The target is the calponin-homology (CH) domain of human Nesprin-2. Its site is a mostly helical surface with neighbouring loops, where nonpolar side chains lie alongside polar and charged ones. The binder is a 74-residue minibinder.

Target sequence: MSARKALLLWAQEQCATYESVNVTDFKSSWRNGMAFLAIIHALRPDLIDMKSVKHRSNKDNLREAFRIAEQELKIPRLLEPEDVDVVDPDEKSIMTYVAQFLQYSK

Starting binder sequence: SGESPKEREERRKERRRQKIGKVLLTMGEKVIAESNDVELVTKLKKLMEEIKPATGQKNDDLFPLVFDAIFKLL

The two are predicted to dock like this:
């Protein structure tokens, strides 16, 4: 199994209980920020109010996810909302950032 | 005198590429600390010495090696 497929499966497993989150790639699936917030919530439920996520803009969700990841999980900033809330974001950048959450979980 | 929107976007992309290089090095260091696979560790150390975070050179070579190593440890 490729590393890309393995990371995608891991992300899907973290998001499995979040009905409104559907991770199918490392591009458009992450645009609204909900997948990042779902992963943070799966790892540290105390940090995210998942009920409030549906009422915010893509960039607000992304900004919050990146802030919380840096401040609470000590995951260095790599992405800005403007890097992700676009039509064709860079796949390797998203994969690299998501992999840091996987390494945090281990 | 001012930077055009296109030039600003290229500068942002270059900074992100440099940050990716730094992240790959940190992830590689964690693999090295946890792995008992001597061949993998030797290959990672050699490639990581060749990467200069300021330039982001060899990101495309290090990326698959680091990711394969992470998932083999699982």
């Amino acid at each position: 199994m490729s590393a890309r497929k393995a990371l995608l499966l891991w992300a899907q497993e973290q998001c499995a209980t979040y009905e409104s989150v559907n991770v199918t790639d490392f591009k458009s699936s992450w645009r609204n920020g909900m997948a990042f917030l779902a992963i943070i919530h799966a790892l540290r439920p105390d940090l995210i109010d998942m009920k409030s996520v549906k009422h915010r803009s893509n960039k607000d969700n992304l900004r919050e996810a990146f802030r919380i990841a840096e401040q609470e999980l000590k995951i260095p900033r790599l992405l800005e909302p403007e890097d992700v809330d676009v039509v064709d974001p860079d796949e390797k950048s998203i994969m690299t950032y998501v992999a840091q959450f996987l390494q945090y979980s281990k | 005198s001012g930077e055009s929107p296109k030039e600003r976007e290229e500068r942002r992309k270059e900074r992100r590429r440099q940050k990716i290089g730094k992240v790959l090095l940190t992830m590689g260091e964690k693999v090295i600390a946890e792995s008992n696979d001597v061949e993998l560790v030797t290959k990672l150390k050699k490639l990581m010495e060749e990467i200069k975070p300021a330039t982001g050179q060899k990101n495309d070579d290090l990326f698959p090696l680091v990711f394969d190593a992470i998932f083999k440890l699982l």

All structures and outcomes here are model predictions, and none has been tested by experiment.

At the start, binder helix 1 places R12 and R16 by the target's acidic E80 and D83, and runs K19, I20, V23 and M27 along target L78, S93, T96, Q100 and Q103. On helix 3, D60 pairs with target K92, while F63, F67 and F71 cover a largely nonpolar patch that includes target A3, L7, M95 and A99. The binder's terminal L74 meets target K106. Each mutant is built on and compared with the reference, the best design so far, and all mutations are in the binder.

## Mutant 1: R16M

With R16M, the predicted association with the target seems to hold. On helix 1, arginine forms a salt bridge with target D83 and a hydrogen bond to target S93, whereas methionine simply rests against S93. New contacts from binder I20 to target K92 and T96 may offset the loss. The starting design remains the reference.

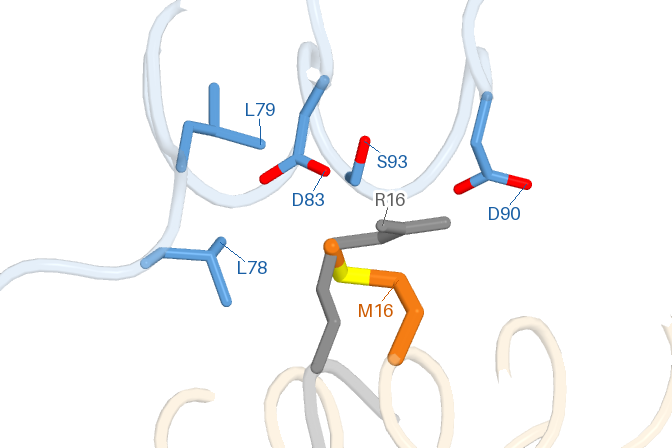
R16M beside target D83, D90 and S93, with the old side chain in gray, the new one in orange and target residues in blue. Each close-up shows one of several predicted models, with close polar atoms joined by dashes; the text follows the consensus of the predictions, so the two can differ.

## Mutant 2: F67M

F67M weakens predicted binding. The phenylalanine on helix 3 lies across target M95, T96 and A99, and methionine retains only A99. Binder F71 also loses target A3 and L7. A broad, rigid ring probably covers this patch better than a flexible chain, and F67 stays.

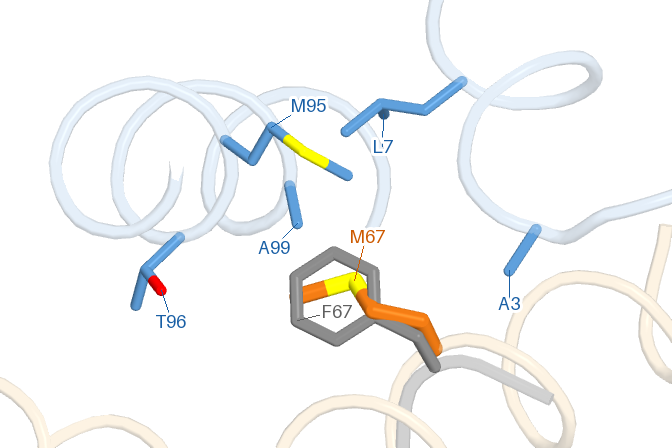
F67M with target A3, L7, M95, T96 and A99.

## Mutant 3: V23K

The V23K change is neutral for modelled binding. Lysine keeps the helix 1 contacts with target T96 and Q100, reaches target L78 and adds a hydrogen bond to Q100. Meanwhile binder R16 switches its salt bridge from target D83 to D90. The lysine's hydrocarbon stem may stand in for valine, but the mutation is not kept.

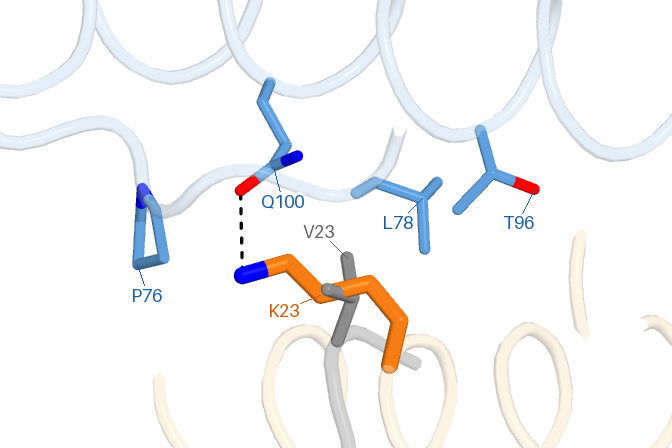
V23K among target P76, L78, T96 and Q100.

## Mutant 4: K19M

In silico, K19M should not alter affinity for the target. Lysine on helix 1 leans on target L78, while methionine only grazes target R77 and L78. The original contact appears to contribute little, and the reference is unchanged.

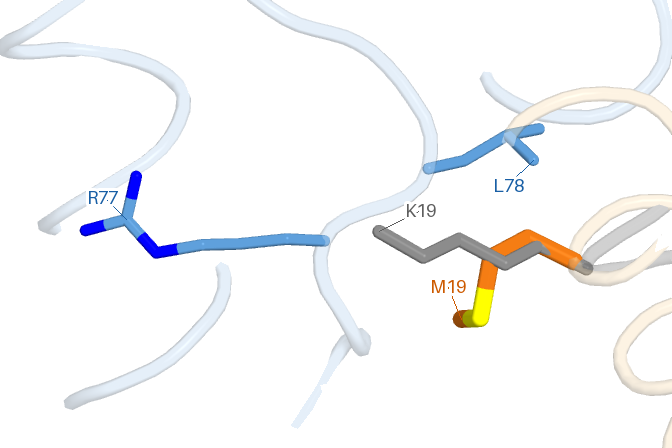
K19M next to target R77 and L78.

## Mutant 5: D68E

With D68E, the computed association seems to improve. Both aspartate and the longer glutamate on helix 3 make only marginal contact with target A3, so the contacts do not explain the gain. This mutant becomes the reference.

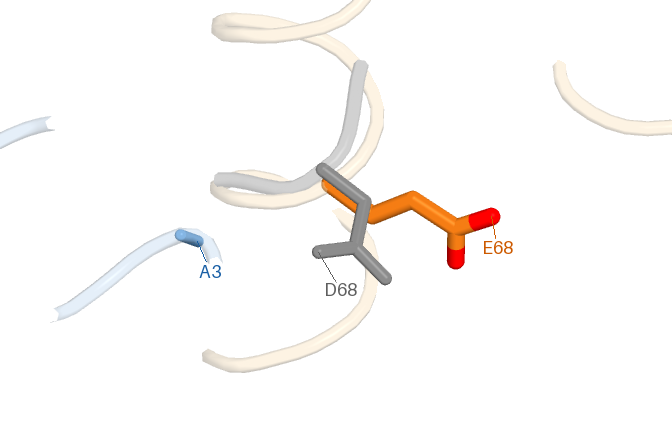
D68E near target A3.

## Mutant 6: R16M+E29D+L74I

R16M+E29D+L74I leaves predicted binding unchanged. M16 trades the salt bridge with target D83 for contact with target L78 and S93, and position 29 on helix 1 has no lasting target contact in either form. At the binder's end, leucine touches target L102 and K106, but isoleucine just brushes L102. Added contacts from binder I20 and M27 may compensate. None of the three is carried forward.

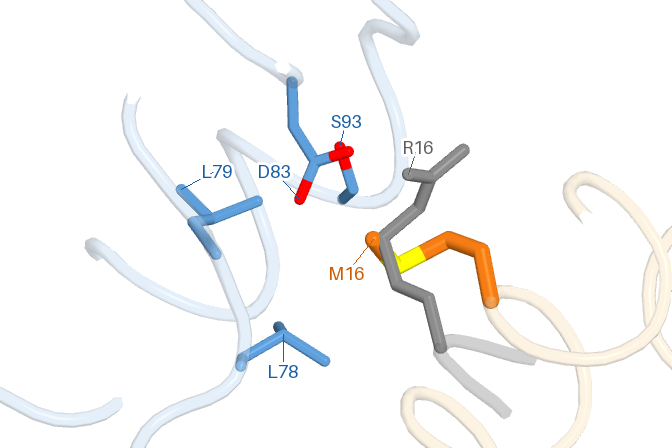
R16M with target L78, L79, D83 and S93.

## Mutant 7: L74I

The L74I change alone hurts predicted binding. The terminal residue gives up target L102 and keeps only a faint contact with target K106. Isoleucine branches closer to the backbone and may fit less well in this setting, although the previous mutant shows that the cost depends on the accompanying mutations. The reference keeps L74.

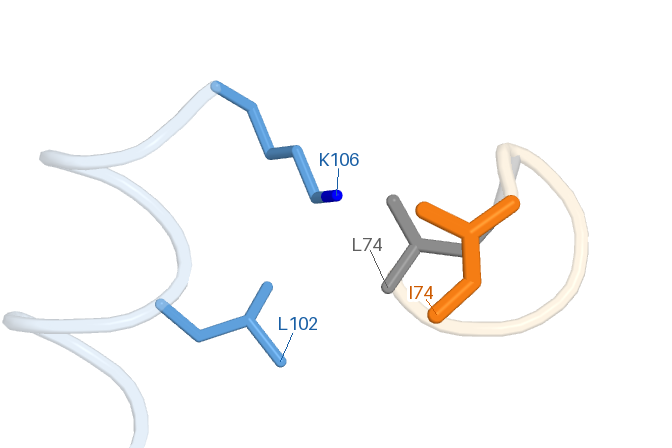
L74I beside target L102 and K106.

## Mutant 8: D60Y+F71V

In silico, D60Y+F71V should raise affinity for the target. Both helix 3 positions actually lose contacts: Y60 drops the salt bridge with target K92, and V71 keeps target A3 but releases A6, L7 and L102. On helix 1, however, I20 gains target T96 and M27 gains target A99 and Q100. A smaller residue at 71 may let that helix settle closer, though neither mutation is tested alone. Both enter the reference.

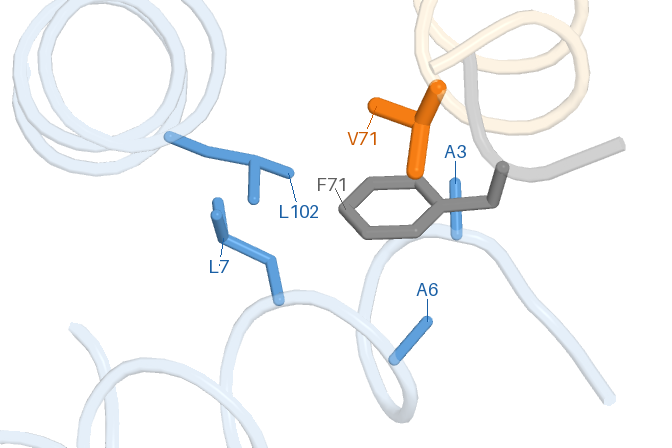
F71V with target A3, A6, L7 and L102.

## Mutant 9: R12K+V71I+L74I

With R12K+V71I+L74I, the modelled association seems to hold. K12 on helix 1 loses the salt bridge with target D83, and I71 meets target A3 as valine does. I74 keeps target L102 and Q103 and adds K106. These conservative swaps appear tolerated together, but are not adopted.

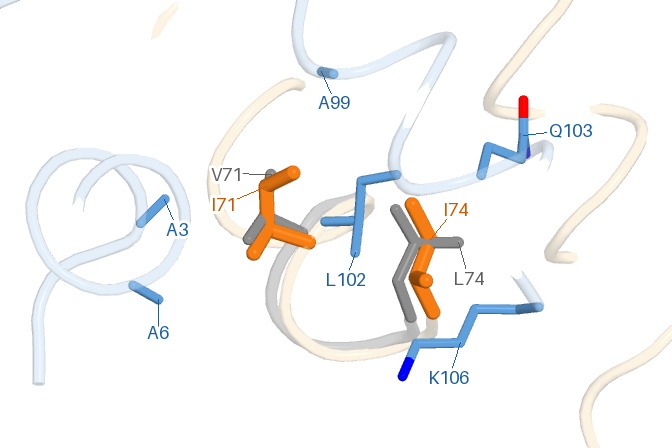
L74I and V71I with target A3, A6, L102, Q103 and K106.

## Mutant 10: V23S+M27S

V23S+M27S is predicted to weaken binding. In the reference, V23 sits against target T96 and Q100, and M27 spans target A99, Q100 and Q103. The serines replace this packing with hydrogen bonds to the two glutamines and a contact with target L78. Small polar groups, which bond just as readily to water, probably cannot repay the lost nonpolar surface. V23 and M27 stay.

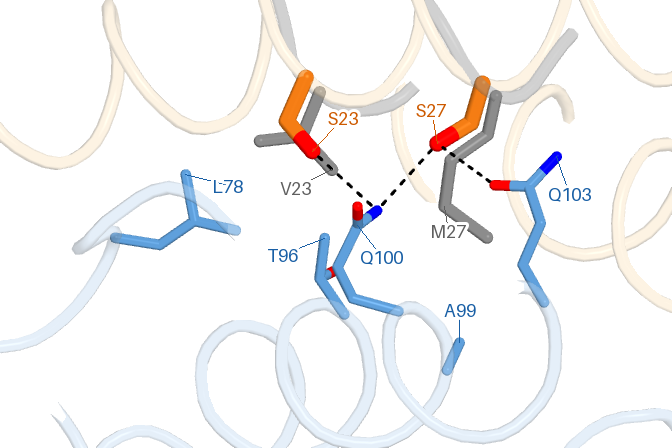
M27S and V23S with target L78, T96, A99, Q100 and Q103.

## Mutant 11: R12Y+R16Y

The R12Y+R16Y change hurts computed binding. Both arginines form salt bridges with target D83, and the tyrosines offer it hydrogen bonds instead, with position 16 also leaving target S93. Lost charge, the bulk of two rings, or both could be responsible; this mutant cannot separate them. The reference stands.

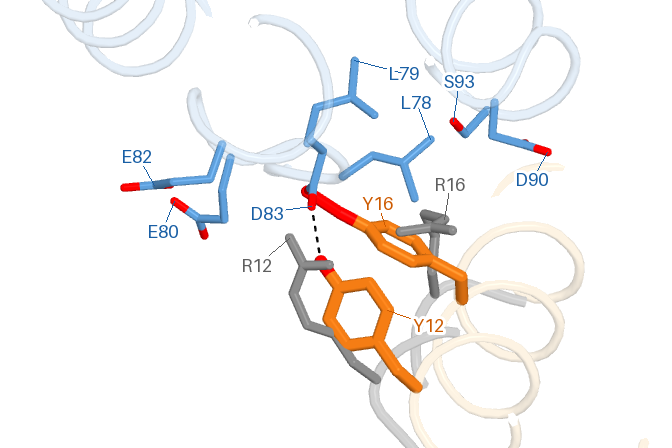
R16Y and R12Y near target E80, E82, D83, D90 and S93.

## Mutant 12: F67Y+E68W+L74W

In silico, F67Y+E68W+L74W should lower affinity sharply. In the reference, F67 covers target A3, M95 and A99, E68 hydrogen-bonds to the backbone of target A3, and L74 meets target L102 and Q103. The mutant cannot be placed reliably on the target, so its contacts are unknown. Crowding by three larger side chains is plausible, and all are discarded.

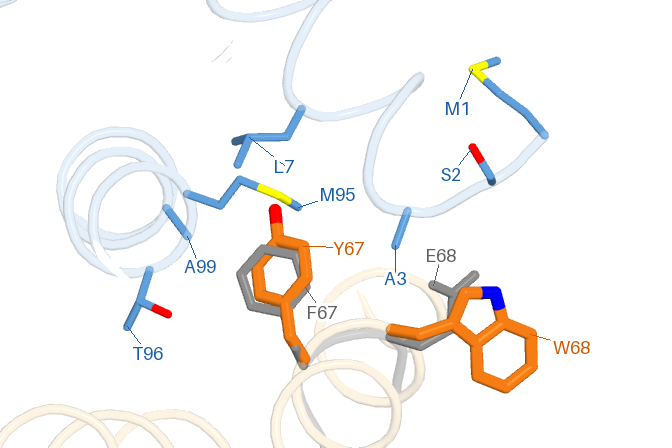
F67Y and E68W with target S2, A3, L7, M95 and A99.

## Mutant 13: K30R+V31A

With K30R+V31A, the predicted association seems to hold. On helix 1, arginine lies against target Q103 just as lysine does, and position 31 only skims that residue either way. Little changes locally, and neither mutation is kept.

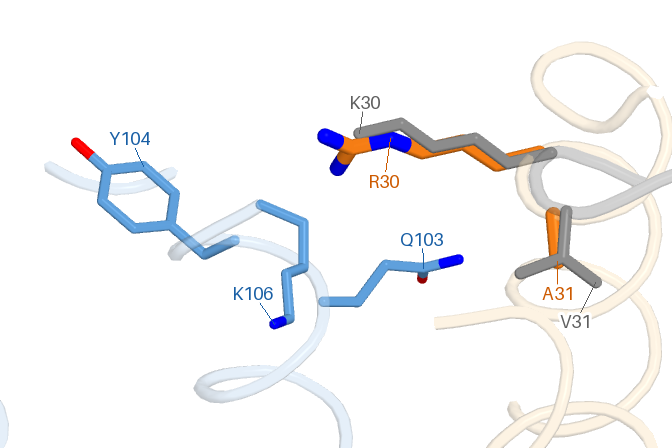
K30R and V31A near target Q103, Y104 and K106.

## Mutant 14: V23H+V71Y

V23H+V71Y greatly weakens modelled binding. H23 exchanges target T96 for L78 and hydrogen-bonds to target Q100, while Y71 extends beyond target A3 to A6 and L102. Binder M27, though, loses target A99 and Q100 and its backbone hydrogen bond to target Q103. This fits the idea that a ring at 71 hinders the seating of helix 1, but H23 could also be responsible. Both valines remain.

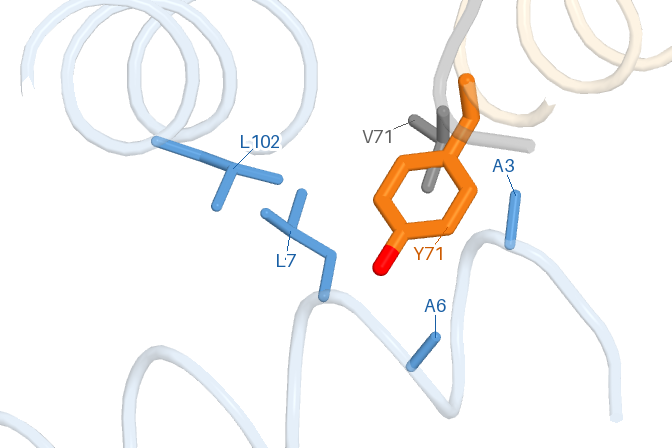
V71Y with target A3, A6, L7 and L102.

## Mutant 15: R12H+R16S

The R12H+R16S change is neutral for predicted binding. Both salt bridges to target D83 disappear: H12 has no persistent partner, and S16 hydrogen-bonds to target S93. The charges therefore look dispensable, which suggests that the earlier tyrosine pair suffers more from size or shape. The reference is unchanged.

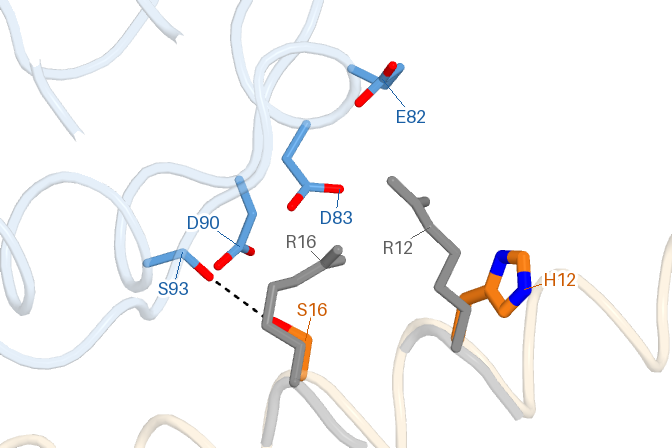
R16S and R12H with target E82, D83, D90 and S93.

## Mutant 16: V23T+L74Q

In silico, V23T+L74Q should lower affinity for the target. T23 keeps target T96 and Q100, and Q74 keeps target L102 and Q103 while adding a hydrogen bond to the latter's backbone. These contacts do not explain the decline, although partly burying more polar side chains may carry a cost. Neither mutation is retained.

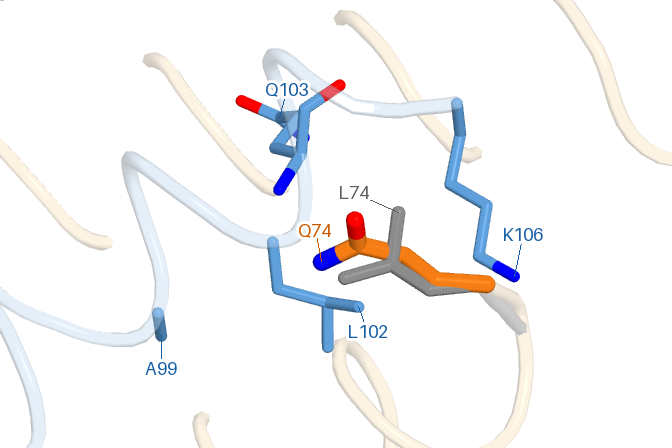
L74Q with target A99, L102, Q103 and K106.

## Mutant 17: K19M+L24T+M27H

With K19M+L24T+M27H, the predicted association seems to deteriorate severely. On the reference's helix 1, K19 and L24 only graze target L78 and T96, respectively, whereas M27 engages target A99, Q100 and Q103. No dependable bound arrangement emerges for the mutant. K19M alone is neutral on the starting design, so suspicion falls on M27H, or on L24T disturbing the binder's fold. The reference stands.

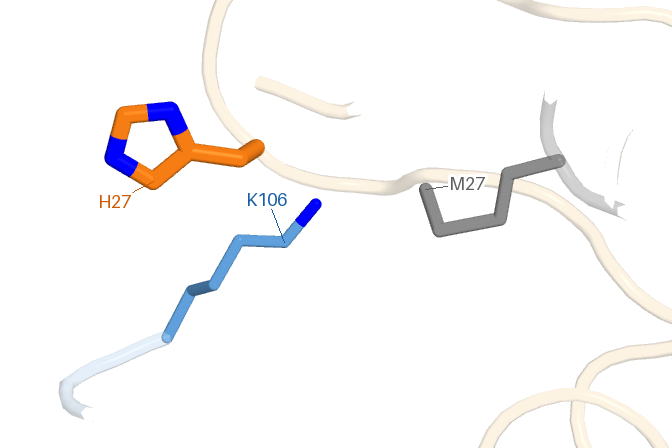
M27H near target K106, with the old binder superimposed on the new pose.

## Mutant 18: R12K+Y60D+L74I

R12K+Y60D+L74I strengthens predicted binding. K12 lets go of target D83, and I74 preserves the contacts with target L102 and Q103. Restored D60 regains its salt bridge with target K92, which binder I20 and F63 now touch as well. Since R12K and L74I also occur in the neutral mutant 9, Y60D is a plausible contributor, but that mutant differs at position 71 too and does not isolate it. All three enter the reference.

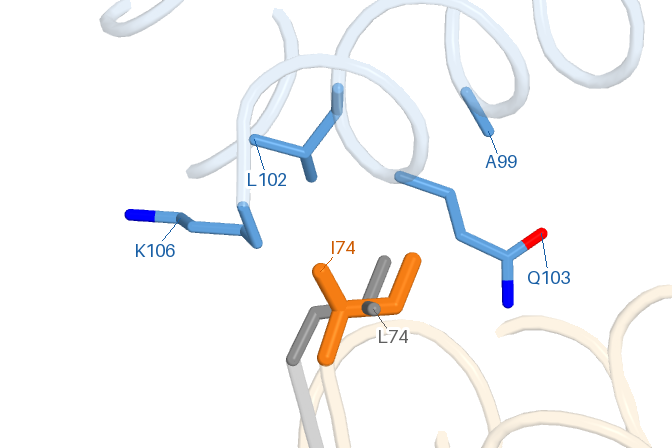
L74I with target A99, L102, Q103 and K106.

## The overall best design

Mutant 18 is the best of the series. It differs from the start by R12K+D68E+F71V+L74I, is predicted to bind far better, and has a confidently modelled interface.

Final binder sequence: SGESPKEREERKKERRRQKIGKVLLTMGEKVIAESNDVELVTKLKKLMEEIKPATGQKNDDLFPLVFEAIVKLI

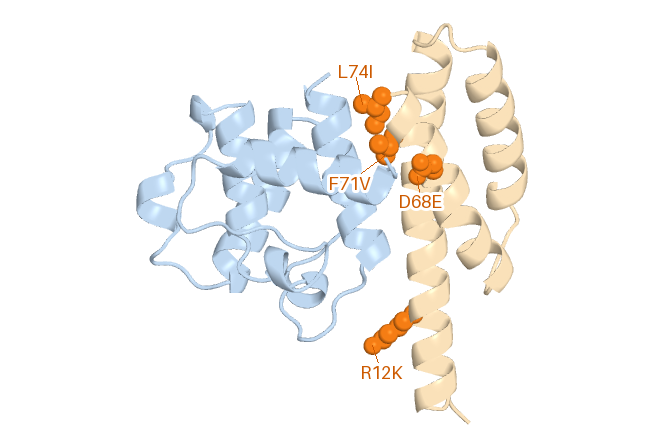
The final complex, with the target in pale blue, the binder in pale orange and side chains that differ from the start as orange spheres.

## What this target wants from a binder

The predictions favor a nonpolar face against the target helix that runs from K92 to Q103. Binder helix 1 supplies I20, V23 and M27, with valine sufficient at 23, lysine tolerated there, and a long hydrophobic chain preferred at 27. Helix 3 does best with phenylalanine at 67 over target M95 and A99, glutamate at 68 beside target A3, and a compact aliphatic residue at 71. The best design also pairs binder D60 with target K92. Binder position 74 suits leucine or isoleucine, depending on the other mutations, while positions 12, 16, 19 and 29 to 31 accept some variation.

The models disfavor replacing the binder's F67 ring with methionine, and introducing polar residues at 23 together with 27 or 74. They also disfavor paired tyrosines at 12 and 16. The largest predicted losses come from combinations that enlarge 67, 68 and 74, put rings at both 23 and 71, or make 24 and 27 polar. In this series, extra hydrogen bonds do not appear to make up for lost packing at the centre of the interface.